# Fitting a minibinder to a bacterial PIN domain

This site on a bacterial PIN domain-containing protein posed a mixed chemical problem. Aromatic and aliphatic side chains lay along its helices, flanked by charged residues and loops with exposed backbone. A binder had to cover the oily surface while finding partners for the polar groups around it.

The target sequence: MVYLDTSVLLVYTLTHSTEVERSRAVDRLFAKISSGLVVAATSFYALHELYVFALENAPDFDTGCSFGKAALEKILQLPLRILPFSSRTERRRLAGRFVALKDASDIPHAVSAHIARCEAIVAYDHHFRAIADVIPYKTPEDYL

The starting minibinder, 83 residues long: MSEKEKEALARALDVLILDRMFRISNEARIKNGLPPIDADFNPFAEIDDDGAYVAEAKEYLASLSPEDLAEVKDILDRYFKRQ

Predicted structure:
């Protein structure tokens, strides 16, 4: 089972038309997820970041909610496992294993993937290279 | 607005956003013949150890008039506006 980071969800939904080359690889990956060839998870951390991105990048709140809803609907129609928020105790206990992540906002993703025993984090965020010895870092292009 | 009122508004906005996302996500799964999000799933688990944060935020939102709800929406627009 592979963990899908927010950056991959973004290319599949909100930035699909502007990231043409990445969109092709992401569409193929998600087709494999839809058919069951790739078993994938994401977390409510990734879904929350996706929705907030829609709110922050829209001209107004109502438009942002509409974009966020459409993005979530496109993701949640797939046979993905949706991981809950991890507990504060689990995050504190495991955070030291992922201290190499330069962006603290990436730690909840790494913790979620680790608890769920994901075999890789699939992302366009290169920061995940820093923990590749703990959880393999992949891109959607690795699944072509 | 006082600092206490700003904190209550921030909590209400967090709950509003997370609750909306959970409903959208679960409805989309059901509509597509997928299992609903797990019954043990708590979208507030990160922000609420004992349910008090969520309860206070829901009580605050329930106390608002239509005009006050419109003001909350306008604040969200300014908070999430690019520049």
């Amino acid at each position: 089972m592979v963990y899908l980071d927010t950056s991959v969800l973004l290319v599949y939904t909100l930035t699909h038309s502007t990231e043409v080359e990445r969109s092709r690889a992401v569409d193929r990956l998600f087709a494999k997820i839809s058919s069951g060839l790739v078993v994938a998870a994401t977390s409510f951390y990734a879904l929350h970041e996706l929705y907030v991105f829609a709110l922050e990048n829209a001209p107004d709140f109502d438009t942002g909610c509409s974009f966020g809803k459409a993005a979530l609907e496109k993701i949640l129609q797939l046979p993905l496992r949706i991981l809950p928020f991890s507990s504060r105790t689990e995050r504190r206990r495991l955070a030291g294993r992922f201290v190499a992540l330069k962006d603290a906002s990436d730690i909840p993703h790494a913790v979620s993937a680790h608890i769920a025993r994901c075999e890789a984090i699939v992302a366009y965020d290169h920061h995940f290279r820093a923990i590749a010895d703990v959880i393999p870092y992949k891109t959607p292009e690795d699944y072509l | 607005m006082s600092e206490k009122e700003k904190e209550a508004l921030a909590r209400a906005l967090d709950v509003l956003i997370l609750d909306r996302m959970f409903r959208i996500s679960n409805e989309a799964r059901i509509k597509n013949g997928l299992p609903p999000i797990d019954a043990d799933f708590n979208p507030f688990a990160e922000i609420d150890d004992d349910g008090a944060y969520v309860a206070e935020a829901k009580e605050y939102l329930a106390s608002l008039s239509p005009e006050d709800l419109a003001e909350v929406k306008d604040i969200l627009d300014r908070y999430f506006k690019r520049q």

All structures and binding effects here were computed, and only experiments could confirm them. Each mutant was compared with the parent, meaning the best design up to that point.

## Mutant 1

The substitution was I to K at position 24, in the binder's first helix, where isoleucine rested against target K69 and L72.

With lysine in place, the binder was predicted to underperform the parent, and no reliable pose emerged. A positive charge beside target K69, at the expense of a hydrophobic contact, probably explained the loss.

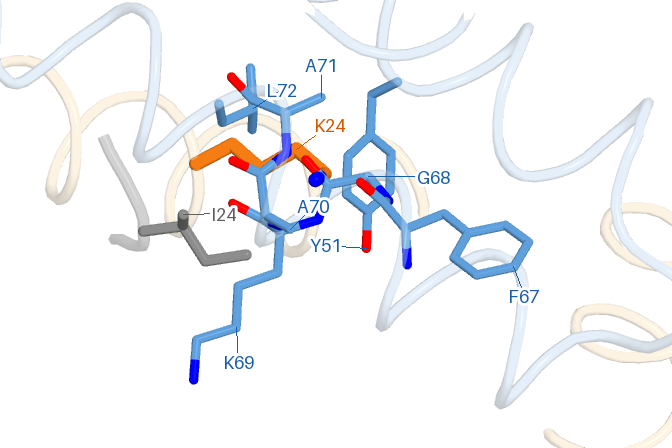
I to K at position 24 near target K69 and L72, with the old side chain gray, the new one orange and target residues blue. Dashes in these pictures mark polar contacts in a single prediction; only those that persist from model to model count as bonds in the text.

## Mutant 2

This mutant combined S to N at position 25, D to S at position 77 and F to N at position 80. Binder S25 had touched target L76. In the third helix, D77 had met target D60 and F61, and F80 had covered target L55 and E56.

Our model suggested that the trio hindered recognition of the target, leaving the pose uncertain. Losing the aromatic ring was a plausible cause, though untested alone.

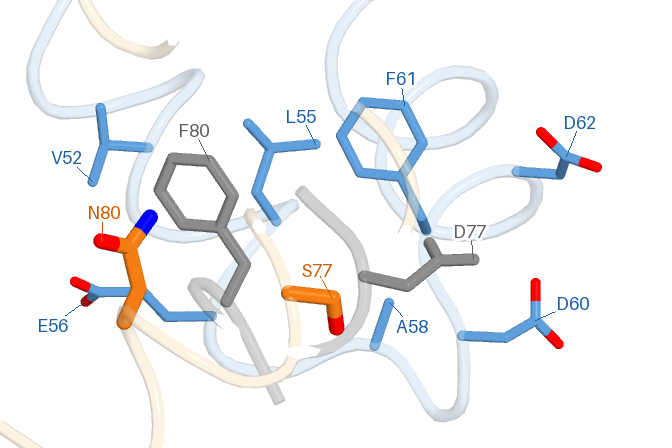
F to N at position 80 and D to S at position 77, with target L55, E56, D60 and F61.

## Mutant 3

The substitutions were R to K at position 29 and A to F at position 45. Binder R29, in the first helix, lay on target L76 and hydrogen-bonded to the backbone of target L78 and L80. The binder's loop residue A45 had no lasting contact.

For this pair, predicted binding was much lower, with no dependable pose. Lysine kept the charge but perhaps could not replace arginine's spread of hydrogen-bond donors. The added phenylalanine may also have interfered.

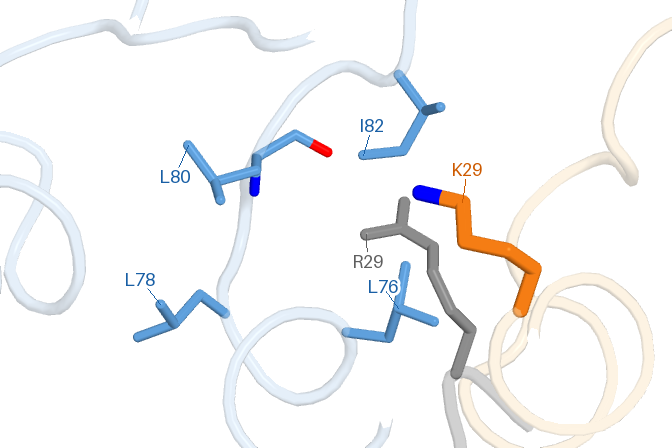
R to K at position 29, with target L76, L78 and L80.

## Mutant 4

Next came L to D at position 34 and L to F at position 76. The binder's loop residue L34 lay across target Q77, L78 and P79, while its helical L76 touched target F61.

With both in place, the binder was predicted to fall far short of the parent and could not be placed reliably. Either a charge on a largely nonpolar patch or crowding at target F61 could have been responsible.

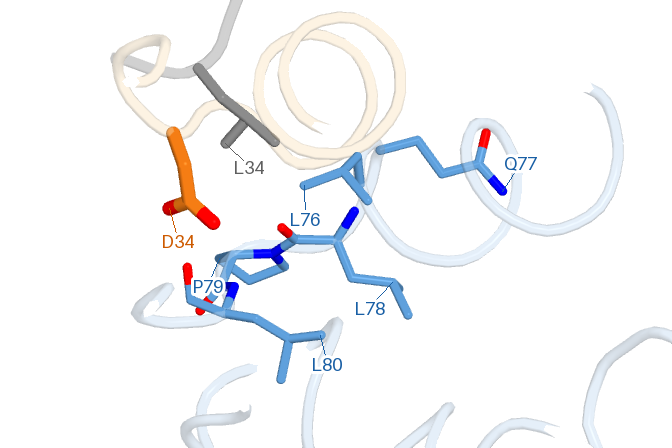
L to D at position 34, with target Q77, L78 and P79.

## Mutant 5

This mutant carried I to P at position 17 and G to I at position 51. Binder I17 sat against target Y51 and L55, whereas the loop glycine made no regular contact.

Our model suggested that the pair hindered recognition, and it found no convincing pose. Proline may have disrupted the first helix, and replacing glycine may have strained the loop.

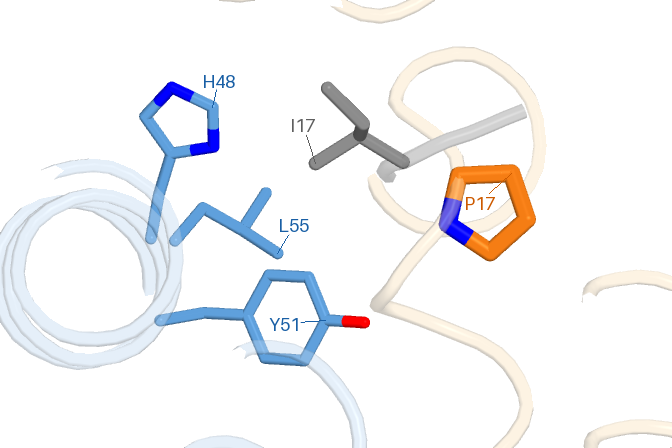
I to P at position 17, with target H48, Y51 and L55.

## Mutant 6

The substitution was D to T at position 77. The aspartate hydrogen-bonded to the backbone of target F61 but sat close to the like charge of target D60.

For threonine, predicted binding was higher, and this mutant became the parent. T77 kept the hydrogen bond and still touched target D60, so relief of charge repulsion was the likely benefit. Serine had also removed the charge in mutant 2, where the other substitutions may have masked any gain.

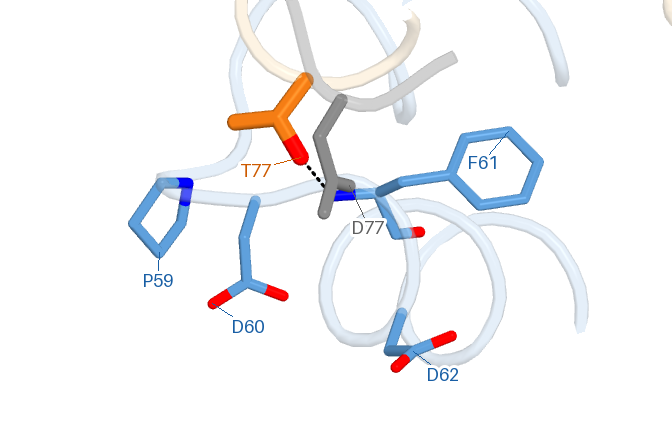
D to T at position 77, with target D60 and F61.

## Mutant 7

This mutant combined M to K at position 21, I to V at position 24 and E to L at position 46. Binder M21 nestled among target F44, L47, H48, Y51 and L72. Binder I24 touched target K69 and L72, and E46 only grazed the target's S86 to R88 stretch and R91.

With these in place, the binder was predicted to underperform the parent badly, without a trustworthy pose. Burying lysine in a mostly hydrophobic pocket was the leading suspect, though it was not isolated.

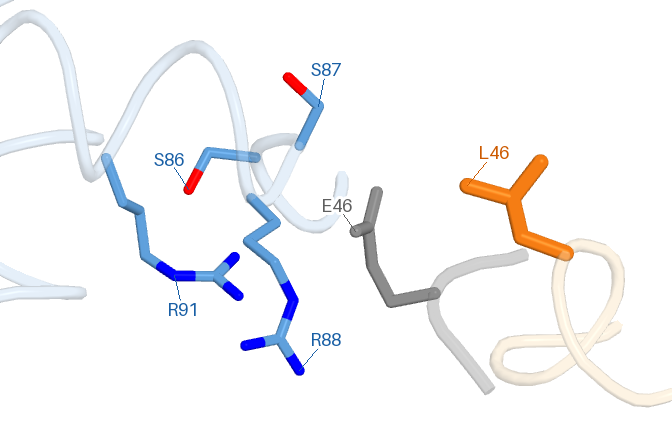
E to L at position 46, with target S86, S87, R88 and R91.

## Mutant 8

The substitution was K to R at position 73, where the third-helix lysine formed a salt bridge with target D62.

Our model suggested that arginine greatly hindered recognition. The pose shifted, R73 merely brushed target F61, and both the salt bridge and binder T77's hydrogen bond disappeared. In this parent, keeping the charge was apparently not enough to keep the geometry.

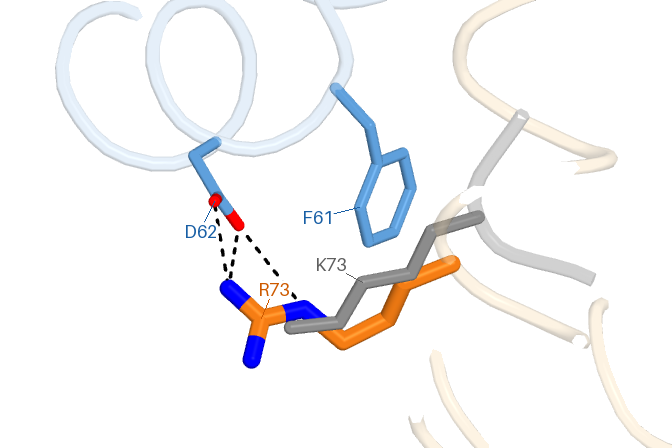
K to R at position 73, with target F61 and D62.

## Mutant 9

Here the substitution was R to E at position 29, replacing the arginine that bonded to the backbone of target L78 and L80.

For glutamate, predicted binding was far lower, and no pose was well supported. A carboxylate cannot donate hydrogen bonds and would probably repel backbone carbonyl oxygens.

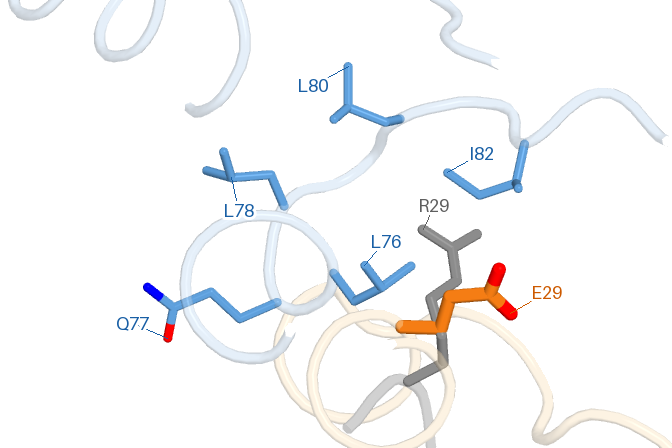
R to E at position 29, with target L76, L78 and L80.

## Mutant 10

The substitution R to H at position 29 put a ring in place of the same backbone-binding arginine.

With histidine in place, the binder was predicted to trail the parent by a wide margin, its placement unresolved. Histidine can donate hydrogen bonds but probably lacked the reach.

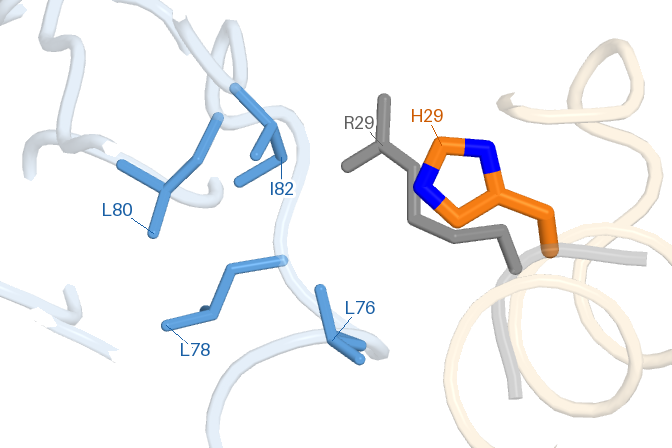
R to H at position 29, with target L76, L78 and L80.

## Mutant 11

The substitution R to N at position 29 offered a small amide to the target loop that arginine had contacted.

Our model suggested that asparagine severely hindered recognition, again without a credible pose. Together, the variants here implied a need for arginine's combination of length and multiple donors.

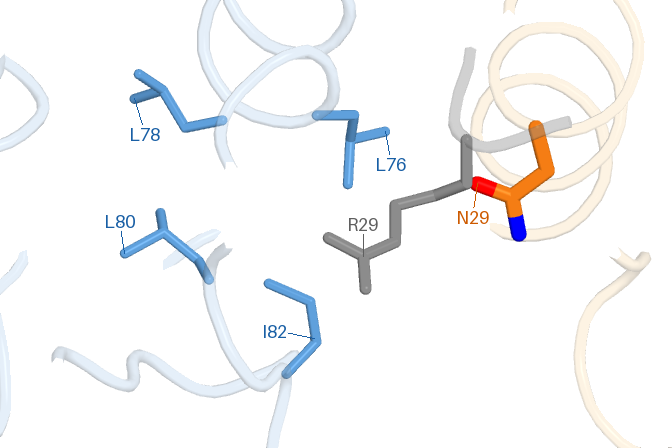
R to N at position 29, with target L76, L78 and L80.

## Mutant 12

This mutant paired S to T at position 25 with L to F at position 34. The serine touched target L76, and the leucine covered target Q77, L78 and P79.

For this pair, predicted binding was higher, making it the parent. Both new residues kept those partners. Binder N32 gained a hydrogen bond to the backbone of target L76, A28 moved from target E73 to L76, and L18 gained contact with target F85, although R29 lost its bond to target L78. The extra nonpolar bulk may have improved the fit, but neither substitution could be credited alone.

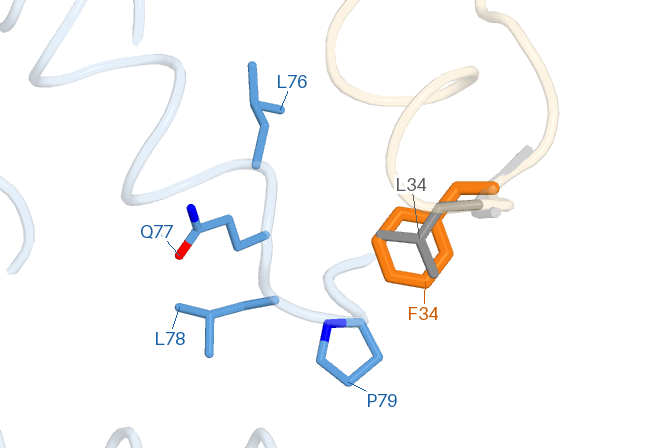
L to F at position 34, with target Q77, L78 and P79.

## Mutant 13

Two loop substitutions followed, I to L at position 37 and E to N at position 46. In this parent, I37 touched target F44, while E46 touched target S87 and hydrogen-bonded to the backbone of target R88.

With both in place, the binder was predicted to outbind the parent and replaced it. Binder L37 now met target I82. Binder N46 lay on target F85 and hydrogen-bonded to target R91 through both backbone and side chain. A better-seated loop may have outweighed a lost contact between binder L16 and target F61.

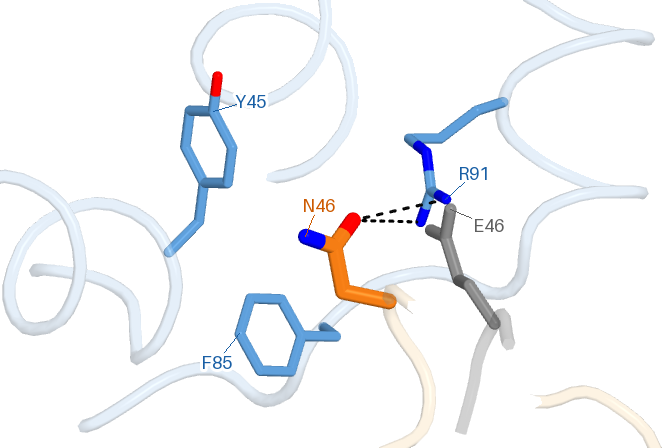
E to N at position 46, with target Y45, F85 and R91.

## Mutant 14

This mutant combined L to I at position 13, M to V at position 21 and K to R at position 73. Binder L13 skimmed target F61, M21 filled the pocket around target F44 and Y51, and K73 paired with target D62.

Our model suggested that the trio enhanced recognition, and it became the parent. I13 made no steady contact, V21 kept all of methionine's partners, and R73 held the salt bridge while also lying against target D62. Binder I17, F22 and I24 gained contacts with target F61, F44 and Y51, respectively, while R20 lost target C65 and F41 lost target L83.

The smaller valine may have let the first helix settle closer. Arginine at 73 had been costly in mutant 8, so its effect seemed to depend on the surrounding sequence.

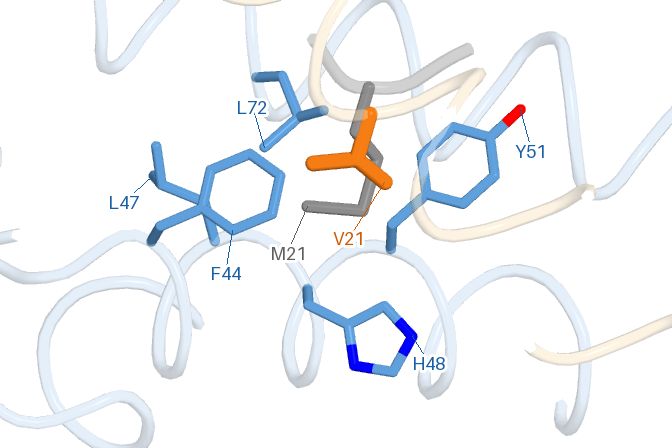
M to V at position 21, with target F44, L47, H48, Y51 and L72.

## Mutant 15

The substitutions were D to E at position 74 and K to R at position 81, both in the third helix. D74 had no stable target contact, while K81 touched target P59 and hydrogen-bonded to its backbone.

For this pair, predicted binding was essentially steady, so the parent stayed. E74 still had no partner and R81 kept the hydrogen bond, leaving the chemistry much as before.

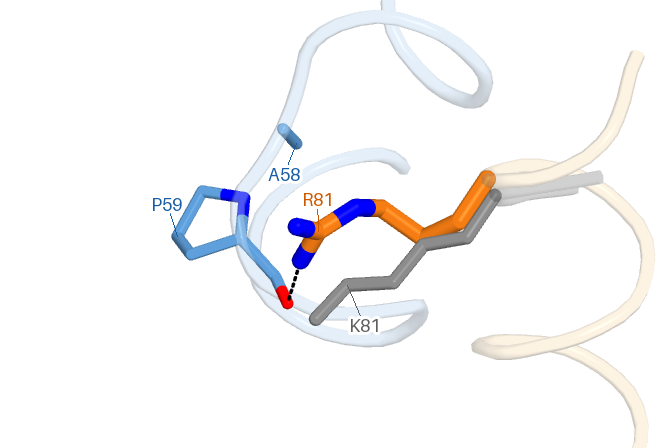
K to R at position 81, with target A58 and P59.

## Mutant 16

This mutant carried F to A at position 22, N to D at position 46 and K to S at position 81. The old residues contacted target F44, target F85 and R91, and target P59, respectively.

With these in place, the binder was predicted to roughly match the parent, which was retained. A22 still touched target F44, and D46 formed a salt bridge with target R91. S81 lost target P59, binder V21 lost target L72, and a backbone bond to target R88 passed from binder I47 to D46. Gains and losses may have cancelled.

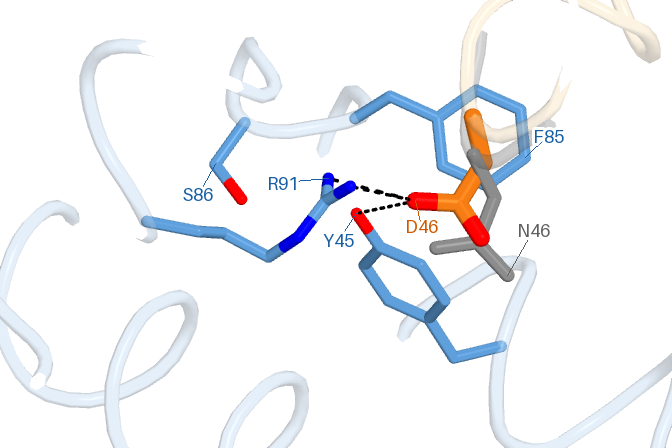
N to D at position 46, with target F85, S86 and R91.

## Mutant 17

The substitutions were F to Y at position 22 and K to R at position 81, whose original side chains met target F44 and P59, respectively.

Our model suggested that the pair had little effect on recognition, and the parent was kept. Both contacts persisted, though R81 lacked the backbone hydrogen bond, which therefore seemed dispensable.

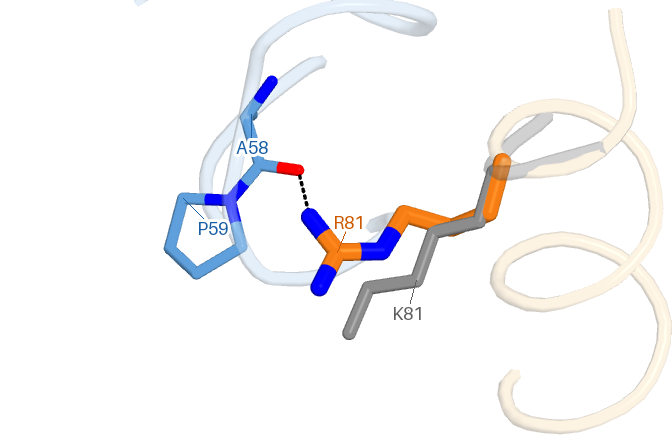
K to R at position 81, with target A58 and P59.

## Mutant 18

The substitution was L to V at position 76, where the binder's leucine leaned on target F61.

For valine, predicted binding was lower. V76 still touched target F61, and binder T77 now did too, but T77 lost its hydrogen bond and R73 lay less closely against target D62. The shorter, branched side chain probably disturbed the seating of the third helix.

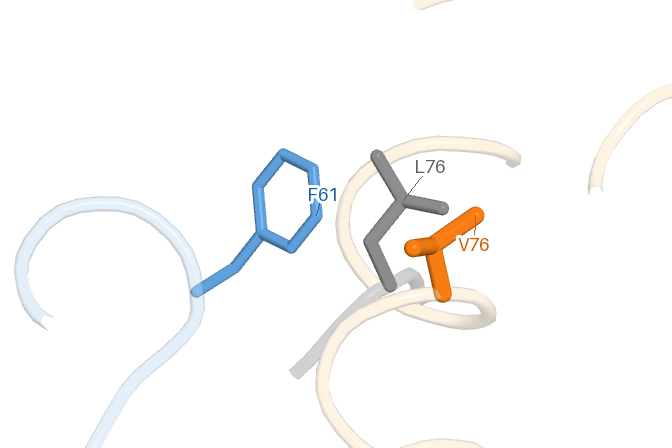
L to V at position 76, with target F61.

## What the target wanted

The best design was mutant 14, which included the substitutions of mutants 6, 12 and 13. It was predicted to bind far better than the starting design, with a confidently modelled interface.

Its sequence: MSEKEKEALARAIDVLILDRVFRITNEARIKNGFPPLDADFNPFANIDDDGAYVAEAKEYLASLSPEDLAEVRDILTRYFKRQ

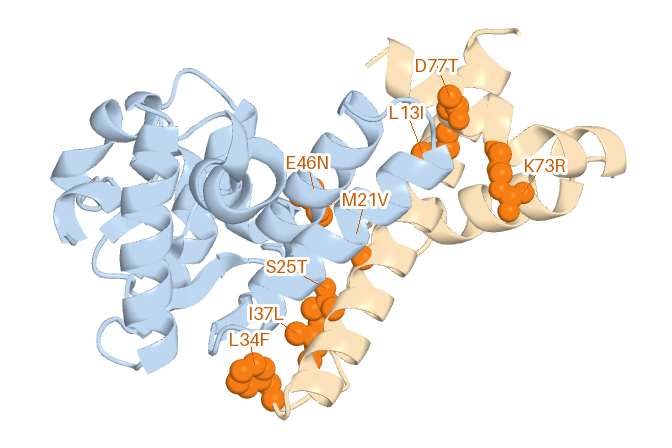
The final complex, with the target pale blue, the binder pale orange and side chains that differ from the start as orange spheres.

The predictions favored a hydrophobic core, with binder I17, V21 and I24 against the target surface around Y51, and L76 and F80 around target F61. They also favored designs with T25 on target L76 and with F34 and L37 on the target's Q77 to I82 stretch, though these substitutions were tested only in pairs.

At the polar edges, they favored arginine at binder position 29 for the target backbone, neutral threonine at 77 beside target D60, and asparagine or aspartate at 46 facing target R91. A positive residue at 73 suited target D62, but arginine worked only in the later background. Binder positions 22, 74 and 81 appeared tolerant.

The predictions argued against replacing R29, shortening binder L76, or placing like charges beside target D60 or K69. Less directly, they disfavored charges on the hydrophobic patches and proline within the first helix.